# Side-chain preferences of a minibinder against a DUF4440 protein

A helical valine, flanked by tyrosines and charged residues, lies at the centre of the site examined here on a DUF4440 domain-containing protein from Betaproteobacteria. All structures and binding outcomes are computational predictions, with no experimental measurement behind them.

Target sequence: MKRLALCLLMLVALPVQADDVDAFLGRFRSALMARDAAAIADLTQLPFLYEGRRLDRATFIRAVPVLFDARLSRCLAQARPLTEGQDRLLHCAPYTFYLRTGADRRWRLAEFNADGEDLP

Starting 84-residue minibinder: GLSEEDEKAFDEFEKKLSKILEEGKKTGDHDKAMEDYLELLKKAFALVDSQKGPKSLKAARARMMQIKKQMLRYMIDHMSPGAQ

Folding the sequences together gives this model.
Amino acid sequence: MKRLALCLLMLVALPVQADDVDAFLGRFRSALMARDAAAIADLTQLPFLYEGRRLDRATFIRAVPVLFDARLSRCLAQARPLTEGQDRLLHCAPYTFYLRTGADRRWRLAEFNADGEDLP
Amino acid sequence: GLSEEDEKAFDEFEKKLSKILEEGKKTGDHDKAMEDYLELLKKAFALVDSQKGPKSLKAARARMMQIKKQMLRYMIDHMSPGAQ
């Protein structure tokens, strides 16, 4: 009984919830295509860092139509993630979006930058 | 870079955006400012799509990014919690 219960626990634990970036991407891309700003915010590290500002949930939600315009959303839906250390990167020129796990081990959109704009 | 004609076209887009944002500040109708911005953005992207070389495309994207930054700043400054 204990050995069988231990095997069941190990089988349930084998699906690596914290490492499933493909499941995150599915949810993120669905939210982008639906233009569901609340869903996008739920998949974003908040407060969101933008140009030295920290956007709370309400401000981020209102910014979604400007930040994720239709062209950018289509690119993000198709972009293949690249690995950089612990990050996954989505390149949609002129932007790079950084996907990262937090302390809760869940994948989120963590930040973005633009070519030559955010760093010297 | 961009042709002289295309530089002028982006200058006109920035002037139109400034007018859109001035009206939004004056009236407080930020939803209308957003609607007008999104229409302007369609036209600006058409100009980006017309670029035939990698250097002109890069320059057009930089101009587009400045337009987007201006709109994002407006939203943060005038549409954030605590704005009056």

That valine, target V66, initially meets binder M34 and Y37 from helix 2 and M71, L72 and M75 from helix 3. Each variant is built on and compared with the incumbent, the best design so far. Residues belong to the binder unless marked as the target's.

## 1. F45E

After F45E, the binder is predicted to bind more tightly. The helix 2 phenylalanine lies against target D69 and R71; glutamate keeps the former contact and hydrogen-bonds to the backbone of target A70, while Y37 gains a bond to the backbone of target V66. These additions may outweigh the like charge of target D69. This variant becomes the incumbent.

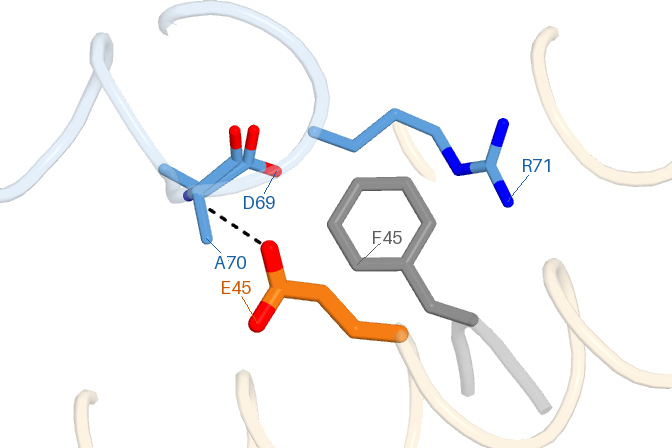
F45E beside target D69, A70 and R71, with the old side chain gray, the new one orange and target residues blue. Only one of the repeated predictions is pictured each time, with dashes for its possible hydrogen bonds; a bond that most other predictions lack is treated as absent in the text.

## 2. A62M+M64L+M75I

For A62M+M64L+M75I, the prediction is an improvement. On helix 3, M62 reaches target P94 and G116, where alanine makes no lasting contact, and L64 remains peripheral. I75 touches target R62 and V66, where methionine touches target R62 and A63. Added nonpolar packing is a plausible cause, though no single mutation can be credited. All three are carried forward.

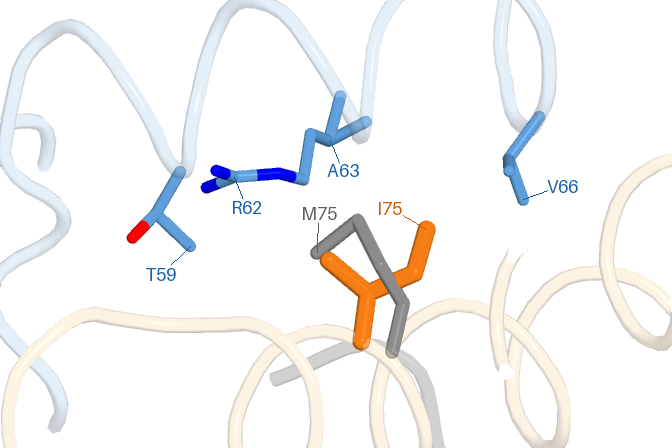
M75I with target T59, R62, A63 and V66.

## 3. K58H+I76Q+P81Y

As for K58H+I76Q+P81Y, predicted binding ends up far worse. Q76 retains isoleucine's neighbours, target Y50, R53 and L55, but its amide may suit that largely nonpolar patch poorly. In the loop, Y81 only grazes target D56, on which proline rests, while position 58 stays marginal.

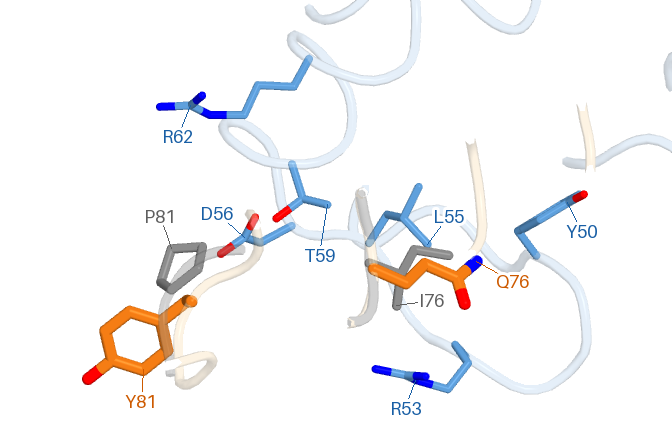
I76Q and P81Y with target Y50, R53, L55, D56 and T59.

## 4. L41F+R61K+R73N

Were the binder to take on L41F+R61K+R73N, the expected result would be little change in binding. F41 sits more firmly against target D69, K61 keeps a positive charge near target R71, and N73 gives up a salt bridge with target E51. Gains and losses may cancel, and the incumbent stands.

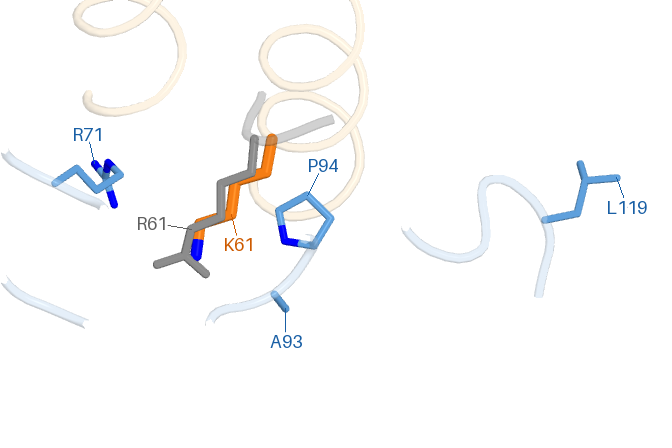
R61K with target R71, A93, P94 and L119.

## 5. K19E+Y37M+R61Q

After K19E+Y37M+R61Q, the binder is predicted to bind much as before. M37 loses tyrosine's packing and backbone hydrogen bond at target V66. Perhaps in compensation, Q61 removes a like charge near target R71 and bonds to the backbone of target A93. Position 19, on helix 1, lies outside the interface. None is retained.

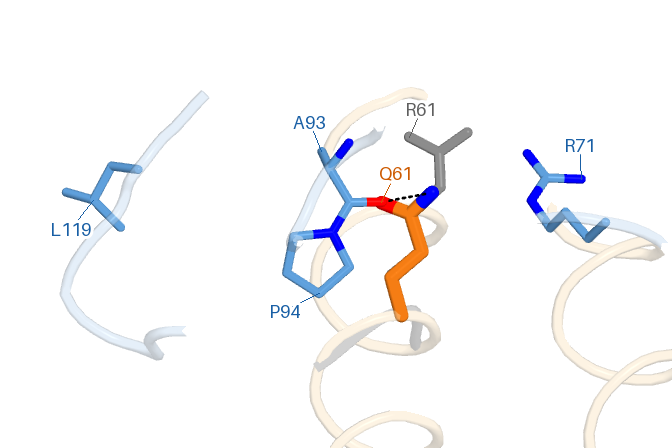
R61Q with target R71, A93, P94 and L119.

## 6. K69R+L72A+R73A

The computed outcome for K69R+L72A+R73A is a setback. R69 preserves its salt bridge with target E51, but A73 loses its own. L72 spans target Y50, A63 and V66, whereas alanine reaches only the tyrosine. Because R73N is tolerated in variant 4, the shortened side chain at 72 is the likelier cause.

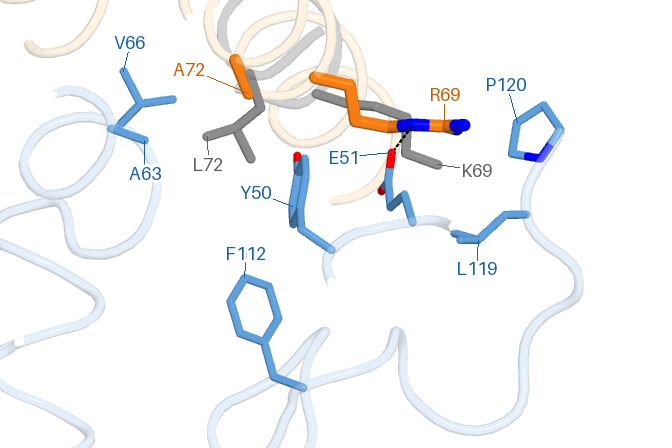
K69R and L72A with target Y50, E51, A63 and V66.

## 7. K68M

With K68M, the binder ends up binding worse in the model. This helix 3 lysine forms a salt bridge with target D69 and a hydrogen bond to the backbone of target L67. Methionine lies against target V66, L67 and Y95 but supplies neither polar interaction, suggesting that packing alone cannot replace them.

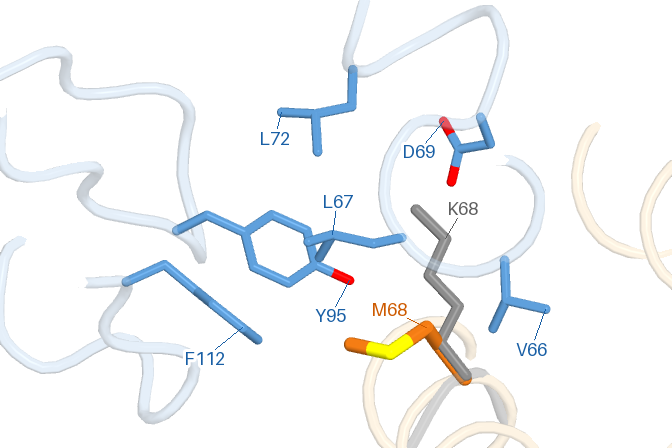
K68M with target V66, L67, D69 and Y95.

## 8. K58R+I76V+S80T

Were the binder to adopt K58R+I76V+S80T, predicted binding would be about the same. V76 loses target Y50 but still covers target R53 and L55, so a smaller nonpolar residue appears sufficient. T80 loosens the contact with target T59, and R58 finds no stable partner. The incumbent is kept.

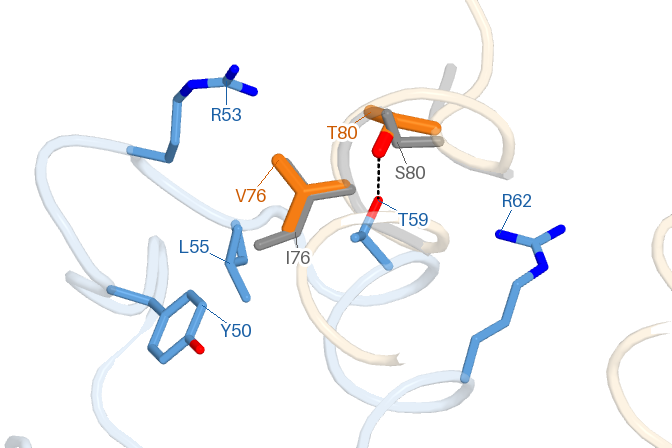
I76V and S80T with target Y50, R53, L55 and T59.

## 9. L41Q+K68Y+I75H

After L41Q+K68Y+I75H, the binder is expected to bind far more loosely. It cannot be placed reliably on the target, so its new contacts are unknown. The mutations remove the lysine that pairs with target D69 and make two nonpolar positions near target V66 more polar; either change could contribute.

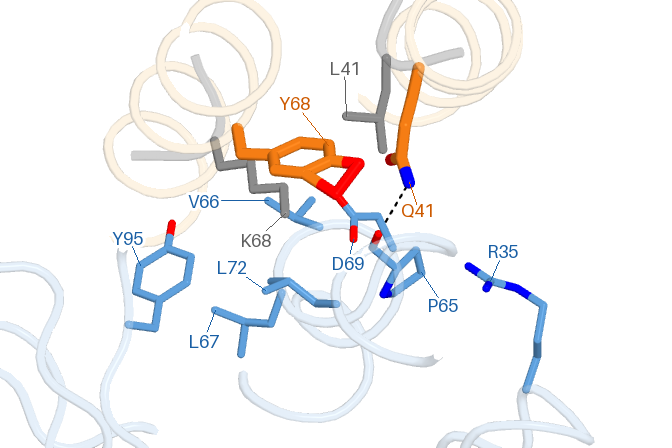
K68Y and L41Q with target P65, V66, L67, D69 and Y95.

## 10. A9E+K68M+S80R

For A9E+K68M+S80R, the prediction is a large setback. M68 again exchanges lysine's polar bonds for packing, here against target V66, Y95 and F112. E9 is away from the interface and R80 still meets target T59, so their contacts do not explain why the loss exceeds that of K68M alone.

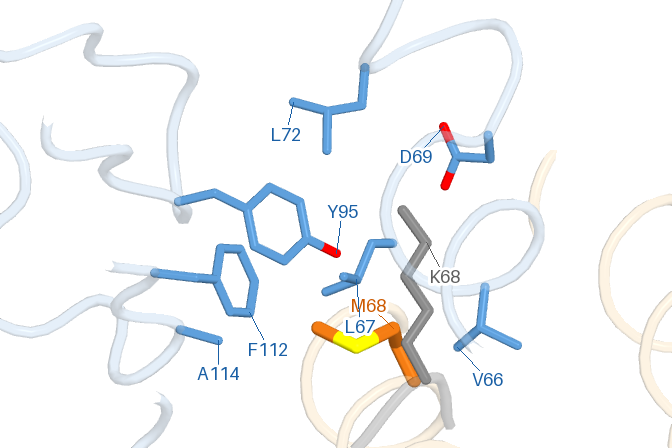
K68M with target V66, D69, Y95 and F112.

## 11. E45D+M71S+L72Y

As for E45D+M71S+L72Y, modelled binding ends up far worse. D45 forms a salt bridge with target R71 and Y72 extends to target Y95 and F112, but S71 nearly loses target V66. The binder also shifts, parting M62 from target P94 and M65 from target Y95. The bulky tyrosine may win its contacts at the expense of the overall fit.

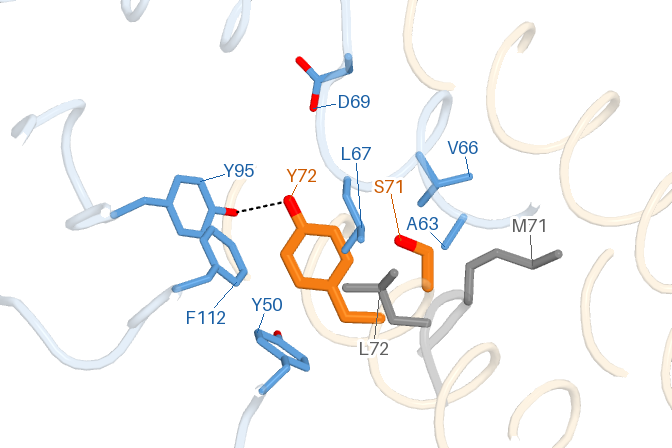
L72Y and M71S with target Y50, V66, Y95 and F112.

## 12. E45K

Were the binder to take on E45K, the result would be a large predicted loss of binding. Despite its complementary charge, lysine only brushes target D69. The hydrogen bonds from positions 45, 37 and 68 to the target backbone all disappear. Repulsion from nearby target R71 is one possible explanation.

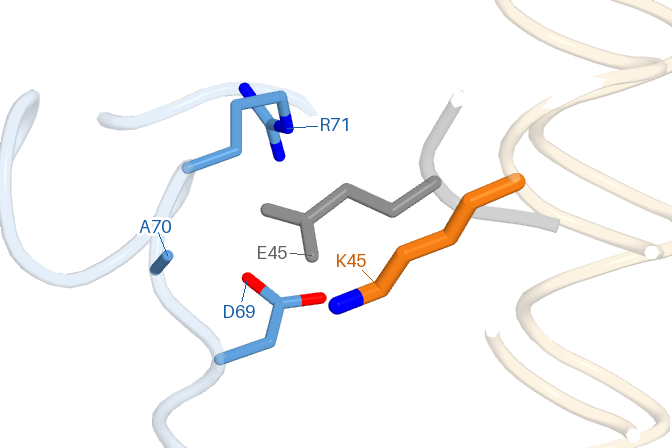
E45K with target D69, A70 and R71.

## 13. Y37M+E45V+M62Q

After Y37M+E45V+M62Q, the binder is predicted to bind more tightly. V45 gives up the bond to target A70 but rests against target D69 without a like charge. Q62 trades packing at target P94 and G116 for a hydrogen bond to target E117, and D49 gains a salt bridge with target R74. Together these changes seem to outweigh the withdrawal of M37 and M34 from target V66. This variant becomes the incumbent.

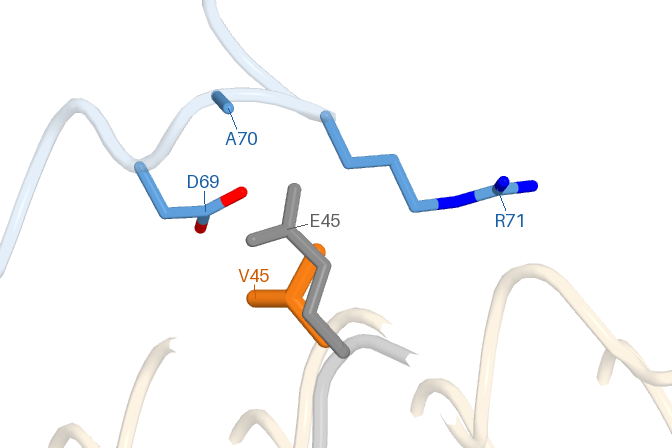
E45V with target D69, A70 and R71.

## 14. R61M

The computed outcome for R61M is a neutral change. In the new incumbent, R61 pairs with target E117 while lying close to the positive target R71. Methionine keeps the packing against target A93 and P94 and sheds both attraction and repulsion, which may roughly balance. The arginine stays.

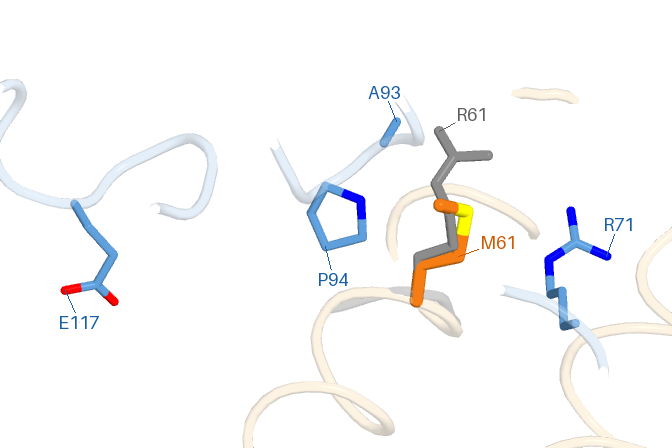
R61M with target R71, A93, P94 and E117.

## 15. D49H+K69I+I75Y

With D49H+K69I+I75Y, predicted binding ends up far worse, and no dependable bound arrangement emerges. H49 removes the carboxylate that pairs with target R71 and R74, while Y75 may be too large for isoleucine's place against target R62, A63 and V66. K69 makes only slight contact beforehand, but the three effects cannot be separated.

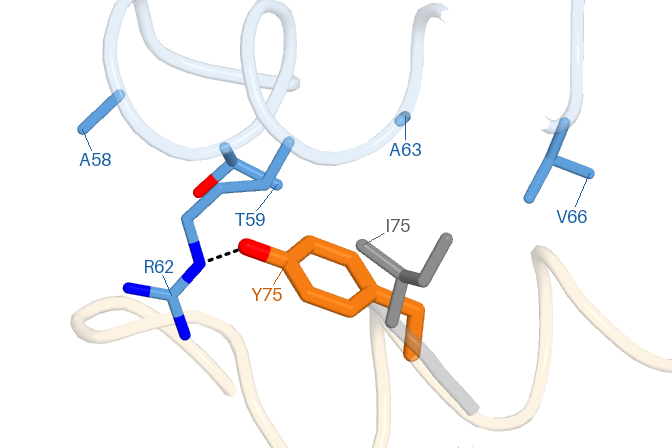
I75Y with target T59, R62, A63 and V66.

## 16. L21M+K58R+K68R

Were the binder to adopt L21M+K58R+K68R, no appreciable change in binding would be expected. R68 keeps the salt bridge with target D69 and hydrogen-bonds to target Y95 and the backbone of target V66, apparently filling lysine's role. R58 moves its salt bridge from target D118 to E117, and M21 remains off the interface. The incumbent stands.

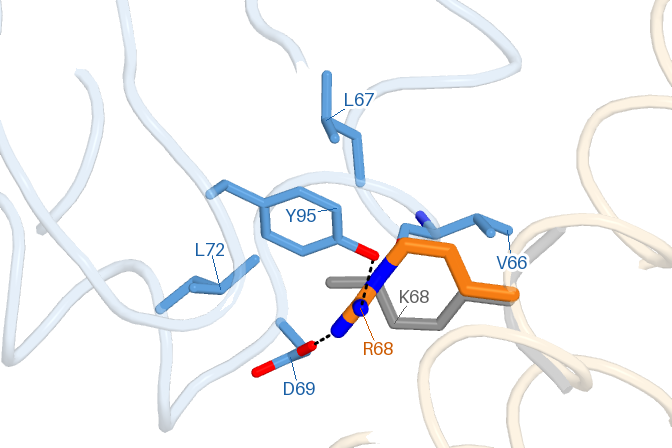
K68R with target V66, L67, D69 and Y95.

## 17. L38M+R61E+H78E

After L38M+R61E+H78E, the binder is predicted to bind about as before. Reversing the charge at 61 swaps a salt bridge with target E117 for one with target R71, plausibly an even exchange. M38 touches target P65 as leucine does, and position 78 has no lasting partner. None is carried forward.

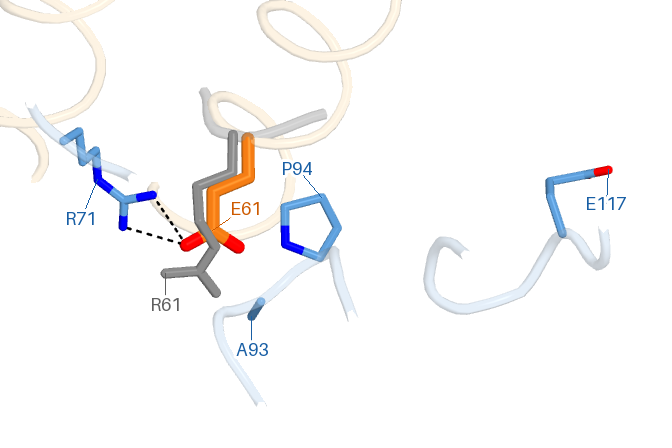
R61E with target R71, A93, P94 and E117.

## 18. V48M+R61A+K68L

For V48M+R61A+K68L, the prediction is a large setback. M48 still meets target R71, while A61 retains only target P94. L68 lies against target V66 and Y95 without lysine's salt bridge or hydrogen bond. Variant 7 points to that loss as a cause, though reduced packing at 61 may add to it.

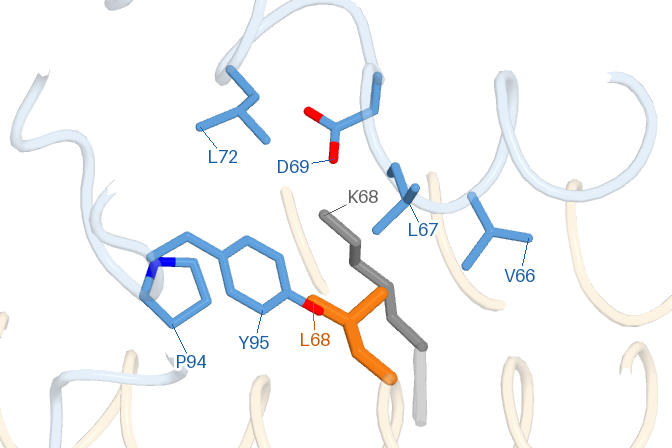
K68L with target V66, L67, D69 and Y95.

## The preferred design and its interface

Variant 13 is the best overall and is predicted to bind far better than the starting design, from which it differs by Y37M+F45V+A62Q+M64L+M75I. Its interface is modelled with confidence.

Final sequence: GLSEEDEKAFDEFEKKLSKILEEGKKTGDHDKAMEDMLELLKKAVALVDSQKGPKSLKAARQRLMQIKKQMLRYIIDHMSPGAQ

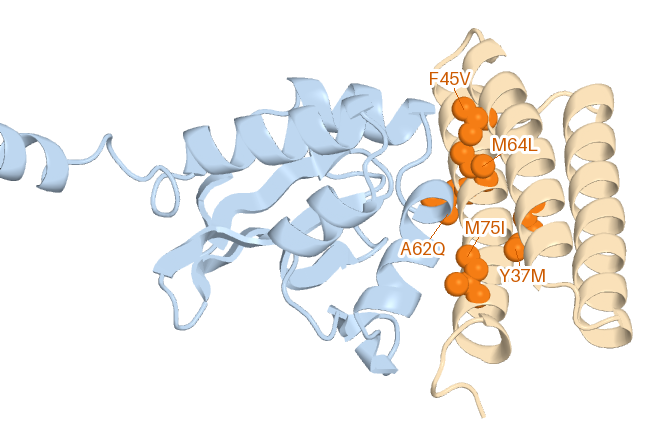
The final complex, with the target pale blue, the binder pale orange and side chains that differ from the start as orange spheres.

The predictions favor medium-sized nonpolar side chains around target V66, supplied by L41, M71, L72 and I75. M65 extends this surface to target P94 and Y95, and isoleucine or valine at 76 covers target R53 and L55. Variants with alanine or tyrosine at 72, serine at 71, an aromatic ring at 75 or glutamine at 76 fare poorly, although each carries other mutations too.

At the rim, the best design pairs D49 with target R71 and R74, and Q62 with target E117. Position 61 is permissive, accepting long side chains whether positive, negative or neutral.

The clearest preferences come from single mutations. At 45, the predictions favor glutamate over phenylalanine, accommodate valine in the best combination, and strongly disfavor lysine. At 68, they favor lysine or arginine, able both to pair with target D69 and to hydrogen-bond to the neighbouring backbone, and they argue against trading that charge for more nonpolar contact.